The target is a methylated-DNA–protein-cysteine methyltransferase from Actinomycetes, or possibly one domain of it: MTNDTHEQFAGAVLEVVDRIPPGRVMTYGDIAEYLERGGPRGVGGVMARDGAAVTWWRVVRVNGTLPAHLMVEAQTQWHHEGTPLRRGIVDVAAARWWPDAGSLTVTPGGGPPPPLGTSSP

The starting design is a 93-residue minibinder: SEEARRRALAFLRRVFREVAERFFELKERYGFDVEERFIFQQILVAQYLELKNDPEILRRAAEIPEEELVEIVFLIVLIRFLRALREYRRRRQ

Predicted starting complex, target first:
């Protein structure tokens, strides 16, 4: 019961992480906001427990860092993927990525997109 | 079905977590440097995504007993890692 709810949340988090392209990132808060649950701390817990086999370096704090013990490996990954960096830390504004919004809306701040010939049905 | 896919993905992630843990033991034993650990992580993730992103393969993998799939995946990842490691070390000579 509690185990199933936690596993469903962890699965949802890791599914989002799997979609982040090389050279791009989301913050812990971005993932929580996208899923509309869990908060950044909950996402961090999932990454700590279950993130070893996924692209964990693509999920960062809002300041572009990760916990200190992960920074050397993360910096290696960021370097190889061409992630925008500033002083060895992810430039979140430049690297930020959001999952495809094709299910509901594309640009939330600008209202619904106009009819498109290329990216919408 | 969406529920069947969710269960298969949860299963696959448990398998790959166990594979990662076995590689962590190798890292402790052999002391891979940061570039060698990067190579391992890339191979592990690539293998995971390959299984996850093909619905037919994911369905067939989910029918394999967990312990057996762990051994199969570990062997595949290990072989790929050793090949990549040899190439990396050759370039450094």
């Amino acid at each position: 019961m509690t185990n199933d709810t936690h596993e469903q949340f962890a699965g949802a988090v890791l599914e989002v992480v799997d979609r982040i392209p090389p050279g791009r990132v989301m913050t812990y808060g971005d993932i929580a906001e996208y899923l509309e649950r869990g908060g950044p701390r909950g996402v961090g817990g999932v990454m700590a427990r279950d993130g070893a086999a996924v692209t964990w370096w693509r999920v960062v704090r809002v300041n572009g860092t990760l916990p200190a013990h992960l920074m050397v490996e993360a910096q290696t990954q960021w370097h190889h993927e061409g992630t925008p960096l500033r002083r060895g830390i992810v430039d979140v504004a430049a690297a930020r990525w959001w999952p495809d919004a094709g299910s509901l809306t594309v640009t939330p701040g600008g209202g619904p997109p106009p009819p498109l010939g290329t990216s919408s049905p | 079905s969406e529920e069947a896919r969710r269960r298969a993905l949860a299963f696959l992630r448990r398998v790959f977590r166990e594979v990662a843990e076995r590689f962590f033991e190798l890292k402790e034993r052999y002391g891979f440097d940061v570039e060698e650990r990067f190579i391992f992580q890339q191979i592990l993730v690539a293998q995971y995504l390959e299984l996850k992103n093909d619905p037919e393969i994911l369905r067939r993998a989910a029918e394999i007993p967990e312990e057996e799939l762990v051994e199969i995946v570990f062997l595949i990842v290990l072989i790929r890692f050793l090949r990549a490691l040899r190439e990396y070390r050759r370039r450094r000579q």

The site centers on a target loop, A52 to T55, and the tryptophans W56 and W57 that follow it. Target helices flank this patch, one presenting the acidic E15 and D18, another E73, T76, Q77 and H80. The binder lays its second helix across these features and adds contacts from its first. All structures and binding effects here are computational predictions, with no experimental measurement behind them.

Each design is made from, and compared with, the best so far, called the baseline.

## Design 1: E35T and Q41L

In the binder's second helix, E35 hydrogen bonds to target H80, while Q41 bonds to the backbone of target A52 and rests against W57. Introduce E35T with Q41L and what you get is a large decline in predicted binding. No reliable bound arrangement emerges. Losing both polar side chains may be responsible, but their effects cannot be separated here.

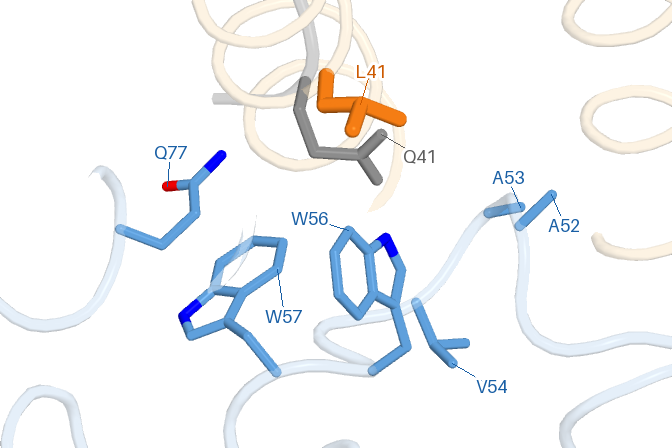
Q41L near target A52, W56 and W57, with the old side chain gray, the new one orange and target residues blue. Only one of the repeated predictions is pictured each time, with dashes for its possible hydrogen bonds; the text follows the consensus of the predictions, so the two can differ.

## Design 2: F38V

Binder F38, in the second helix, lies against target T76, Q77 and H80. Introduced into the binder, F38V gives a predicted affinity that is greatly improved. Valine keeps the contacts with T76 and Q77 and gives up H80. A compact side chain probably fits this polar helical surface more easily than a bulky ring. F38V enters the baseline.

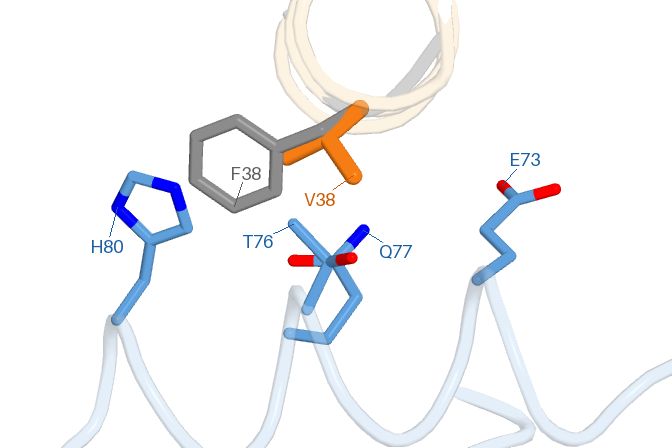
F38V beside target E73, T76, Q77 and H80.

## Design 3: A20I

A20, in the binder's first helix, only grazes target A52. In the model, A20I is a setback for binding. Isoleucine makes fuller contact with A52, but binder Q41 loses a hydrogen bond that it makes to the backbone of target V54 in this baseline. The added bulk may disturb how the loop sits against the binder.

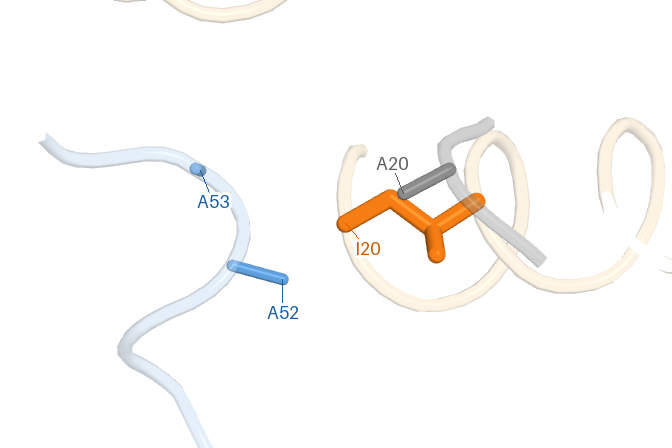
A20I beside target A52 and A53.

## Design 4: L49F

L49, in the binder's second helix, rests on target D18. With L49F, the binder is expected to bind much less tightly. The ring touches D18 and reaches target G111, and the binder shifts. Its I39 and Q42 meet target L116 and P113, respectively, while Q42 loses its hydrogen bond to target Q77. The larger residue seems to gain contacts at the expense of a better placement.

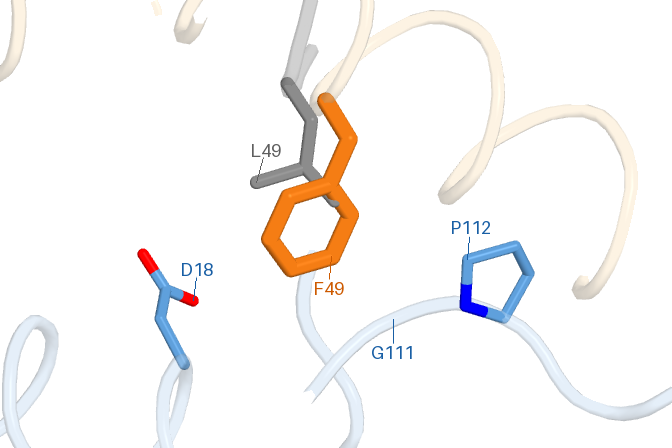
L49F with target D18, G111 and P112.

## Design 5: E35L

Binder E35 hydrogen bonds to target H80. Introduce E35L and the result is a decline in computed binding. Leucine merely brushes target T76. A hydrocarbon side chain cannot bond to the histidine, and it apparently finds too little packing to compensate.

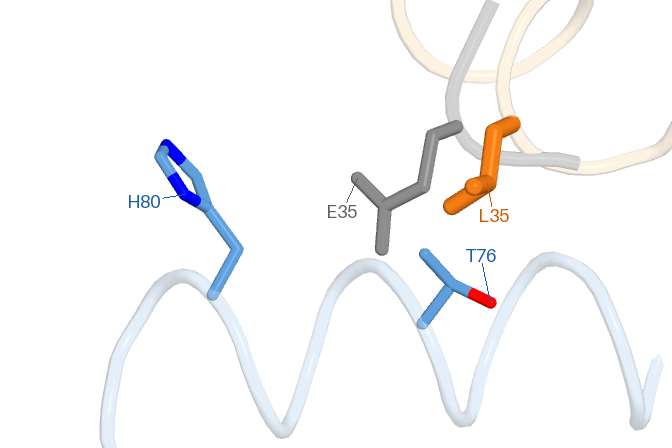
E35L near target T76 and H80.

## Design 6: Q41L

Binder Q41 now bonds to the target backbone at both A52 and V54, and leans on W57. On its own, Q41L gives a modelled affinity that is compromised. Leucine contacts target W56 and W57 but makes neither bond, and binder R13 loses salt bridges to target E15 and D18. Extra nonpolar contact appears a poor substitute for an amide that satisfies the loop's backbone.

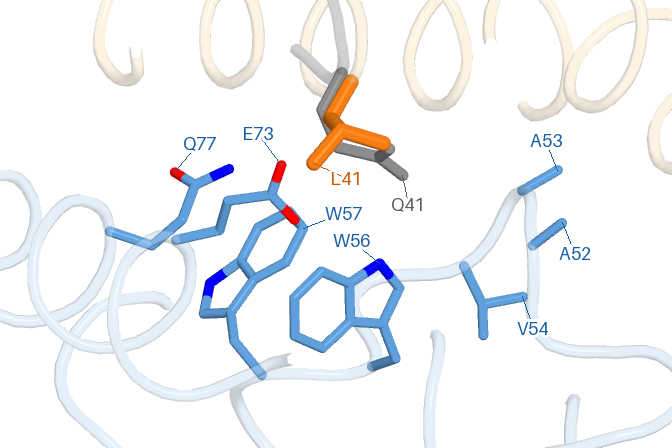
Q41L among target A52, V54, W56 and W57.

## Design 7: Q41V and Y48I

Binder Q41 bonds to the target loop and touches W57, while Y48, two turns along the same helix, hydrogen bonds to target D18 and lies against D18 and V54. Introduced together, Q41V and Y48I are a major setback for predicted binding. The complex cannot be modelled with confidence. Both replacements remove hydrogen-bonding groups, a plausible cause, though neither can be blamed alone.

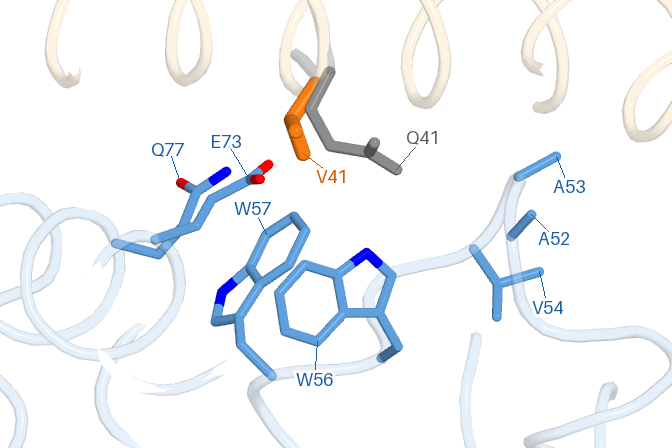
Q41V, laid onto the baseline's pose, near target A52, V54 and W57.

## Design 8: Q42N and L51I

In the binder's second helix, Q42 hydrogen bonds to target Q77, and L51 has no lasting target contact. With Q42N and L51I, the binder is expected to bind more tightly. Asparagine keeps the bond to Q77, and I51 also lacks a steady partner.

Binder Q41 trades its bond to target V54 for bonding and packing with W56, binder Y48 meets target A53, and binder R13 loses its salt bridges to target E15 and D18. The shorter amide may seat the helix better, but the credit belongs to the pair. Both mutations join the baseline.

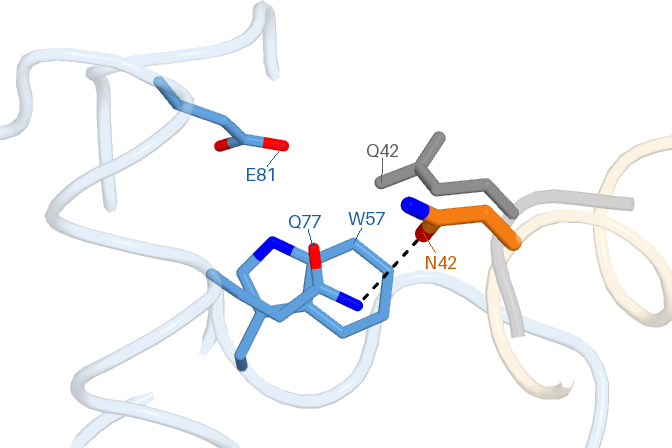
Q42N with target W57, Q77 and E81.

## Design 9: L44F

L44, in the binder's second helix, sits against target A53. Introduce L44F and predicted binding declines. Phenylalanine covers both A52 and A53, and binder R37 gains a salt bridge to target E73. These added contacts do not explain the loss, although a rigid ring may be awkward so close to the loop.

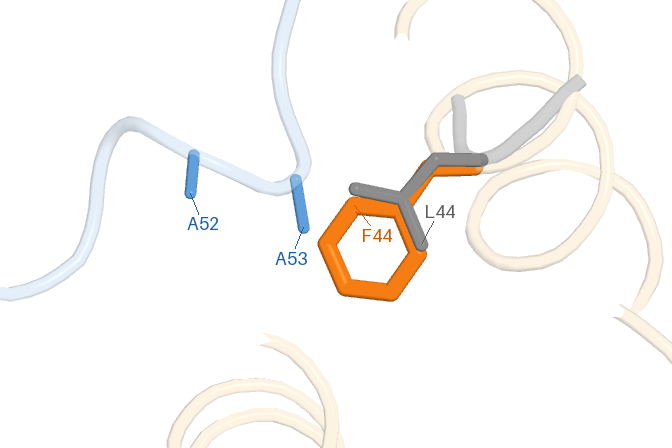
L44F beside target A52 and A53.

## Design 10: R5K

R5, in the binder's first helix, forms a salt bridge with target E15. R5K gives a computed affinity that is essentially conserved. Lysine holds no persistent target contact, which suggests that this bridge contributes little, as is common for ion pairs open to water. The baseline keeps R5.

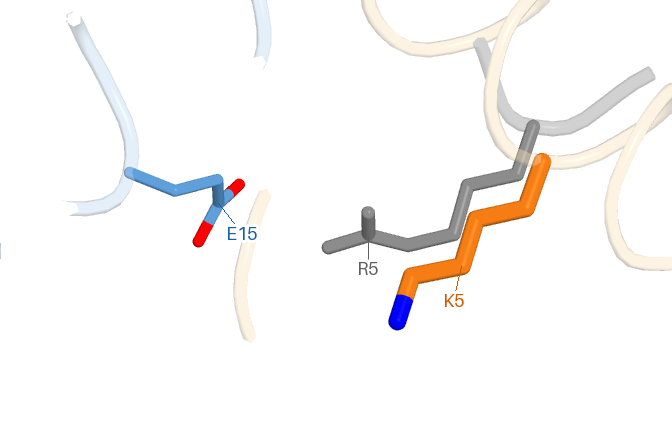
R5K near target E15.

## Design 11: R17E

R17, in the binder's first helix, sits close to another positive charge, target R49. Introduced into this binder, R17E is a severe setback for modelled binding. No dependable placement of the binder results. Reversing the charge should relieve repulsion from R49, so the old contact does not account for the outcome.

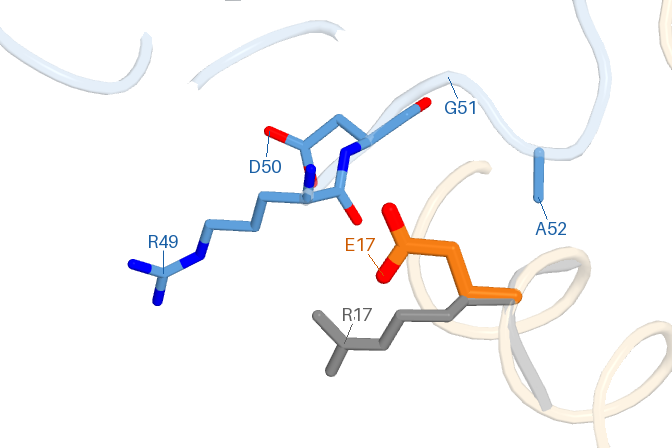
R17E, laid onto the baseline's pose, near target R49, D50, G51 and A52.

## Design 12: Q41M

Binder Q41 hydrogen bonds to target W56 and the A52 backbone, and nestles against W56 and W57. With Q41M, the binder is expected to bind less tightly. Methionine touches target A53 and both tryptophans, and binder R37 gains a salt bridge to target E73, but both hydrogen bonds disappear. Similar length and flexibility seem insufficient without the amide.

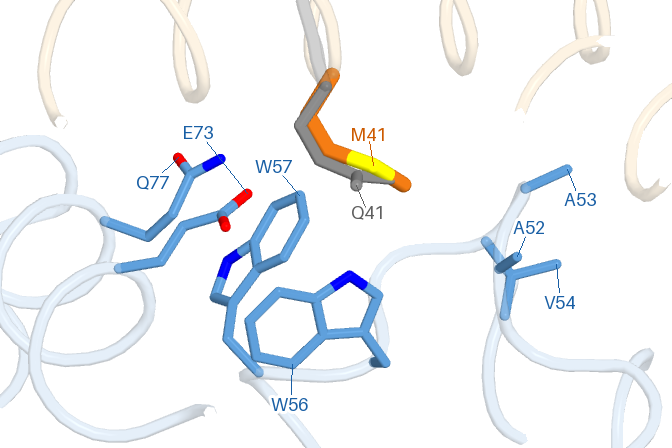
Q41M among target A52, A53, W56 and W57.

## Design 13: Q41R

Binder Q41 again starts with its bonds to target A52 and W56. Introduce Q41R and what you get is weaker predicted binding. Arginine retains the A52 bond and the packing against both tryptophans, and adds a salt bridge to target E73, but the W56 bond is gone. Glutamine can both donate and accept hydrogen bonds, whereas the arginine side chain only donates, which may be the relevant difference.

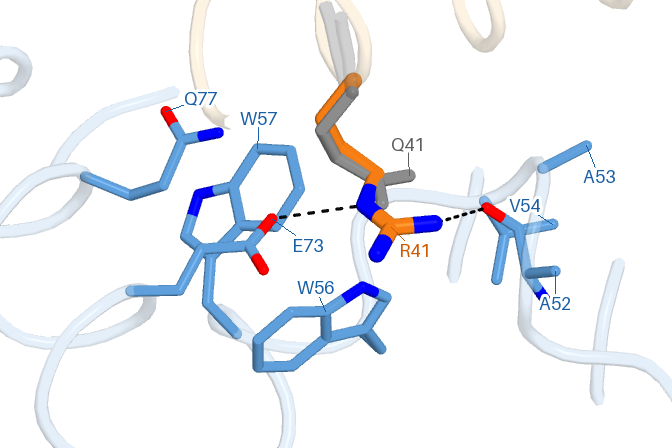
Q41R with target A52, W56, W57 and E73.

## Design 14: V38P and E50K

In the binder's second helix, V38 rests on target T76 and Q77, while E50 has no steady target partner. Together, V38P and E50K give a predicted affinity that is badly compromised. Proline touches target E73, T76 and Q77, K50 makes no lasting contact, and binder Q41 and V45 gain contacts with the target loop. None of this explains the loss. Proline may strain the helix, or the charge reversal may be costly, and this design cannot distinguish the two.

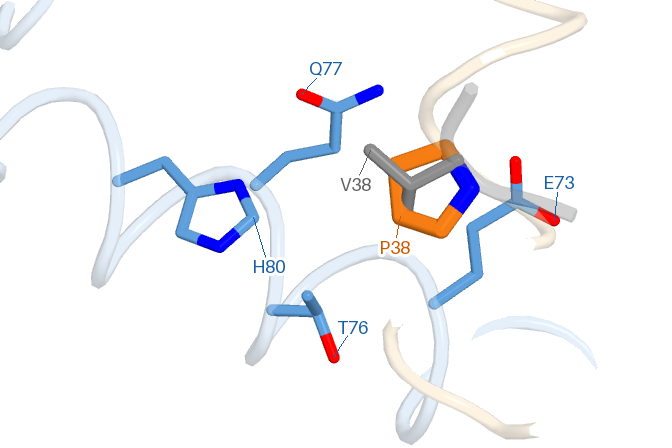
V38P beside target E73, T76, Q77 and H80.

## Design 15: R6Q

R6, in the binder's first helix, lies against target Q8. In the model, R6Q is a roughly neutral change for binding. Glutamine loses that contact, while binder R13 gains contacts with target E7 and D50, and binder Y48 with target V54. Either the Q8 contact matters little or these gains offset it. The baseline keeps R6.

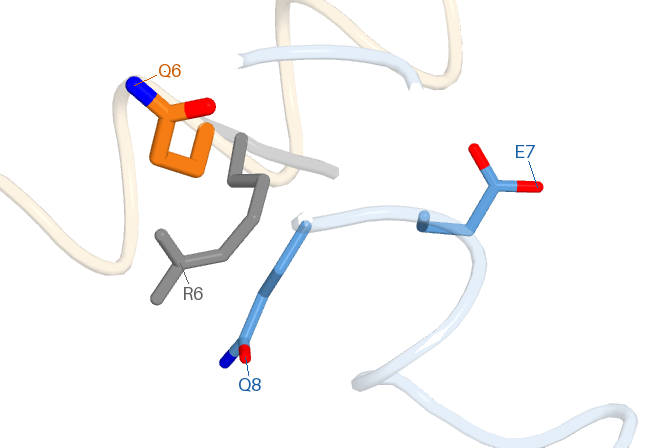
R6Q near target E7 and Q8.

## Design 16: Y48R

In this baseline, binder Y48 rests only on target A53. With Y48R, the binder is expected to bind more tightly. Arginine forms a salt bridge with target D18, hydrogen bonds to the A53 backbone and lies along A53 and V54. Binder R13 also gains contacts with target E7 and D50, and binder R17 with target R49. A long stem with a positive tip probably suits a spot where nonpolar loop residues adjoin an acid. Y48R is carried forward.

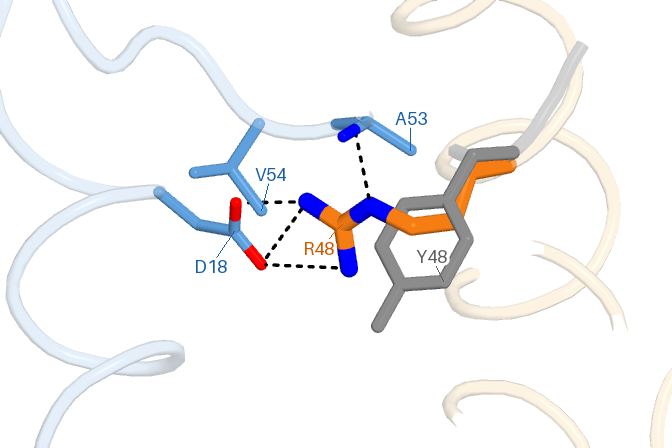
Y48R with target D18, A53 and V54.

## Design 17: R17E alongside R48

Binder R17 now touches the like-charged target R49 and forms a salt bridge with target D50. Introduce R17E here and there is no appreciable shift in predicted binding. Glutamate contacts target D50 and A52 and bonds to the backbone of G51 and A52, perhaps making up for the lost bridge. This design differs from Design 11 only by Y48R, so R48 may steady the complex enough to tolerate the reversal. The baseline keeps R17.

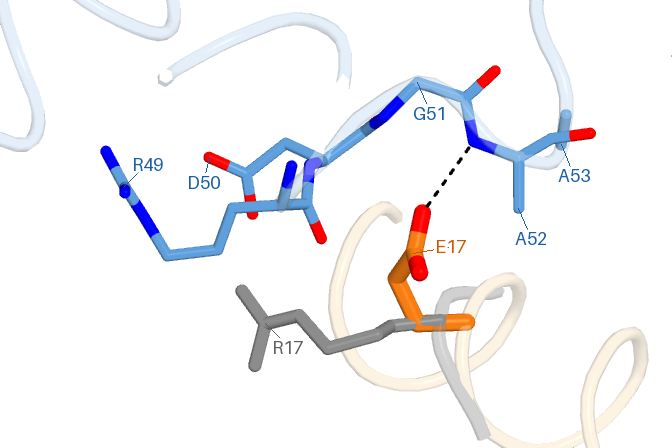
R17E among target R49, D50, G51 and A52.

## Design 18: E35A

Binder E35 still hydrogen bonds to target H80. Introduced into this binder, E35A is a large setback for computed binding. The model offers no trustworthy complex. Alanine has neither the reach nor the polar group to bond to H80, which suggests that this interaction helps secure one end of the interface.

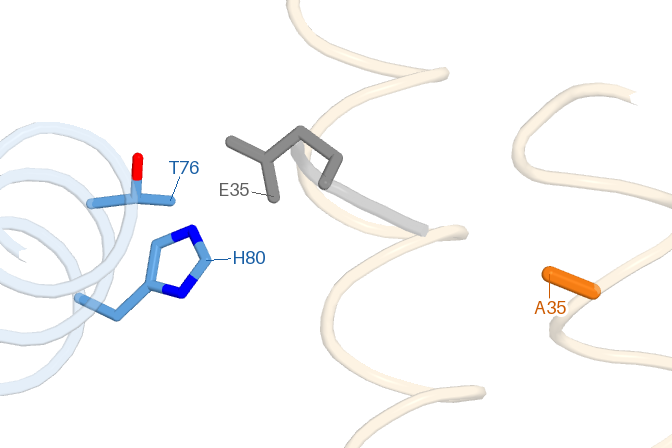
E35A, laid onto the baseline's pose, near target T76 and H80.

## What the target favors

The best design overall is Design 16, which carries F38V, Q42N, Y48R and L51I and is predicted to bind far better than the start: SEEARRRALAFLRRVFREVAERFFELKERYGFDVEERVIFQNILVAQRLEIKNDPEILRRAAEIPEEELVEIVFLIVLIRFLRALREYRRRRQ

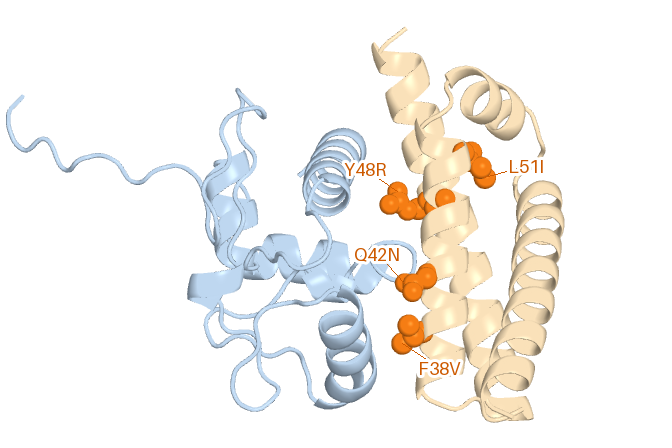
The final complex, with the target pale blue, the binder pale orange and the side chains that differ from the start as orange spheres.

The predictions favor a second helix that meets the target with well-placed polar groups. At the center, binder position 41 calls for glutamine, which bonds to the target loop while packing against the tryptophans. Leucine, methionine and arginine each fall short there.

On one flank, the preferred binder residues are glutamate at 35 for target H80, a compact valine at 38 against target T76 and Q77, and an amide at 42 for Q77, with asparagine tested only alongside L51I. On the other, arginine at 48 links target D18 to the loop, with binder L49 resting on D18 and binder K52 pairing with target E15 and D18. The binder's first helix tolerates R5K and R6Q, but accepts R17E only with R48 present.

The predictions disfavor nonpolar replacements at binder positions 35 and 41, extra bulk at 20, phenylalanine at 38, 44 or 49, and possibly proline within the second helix. Against this surface, they reward a matching size and hydrogen-bonding pattern more than added contact.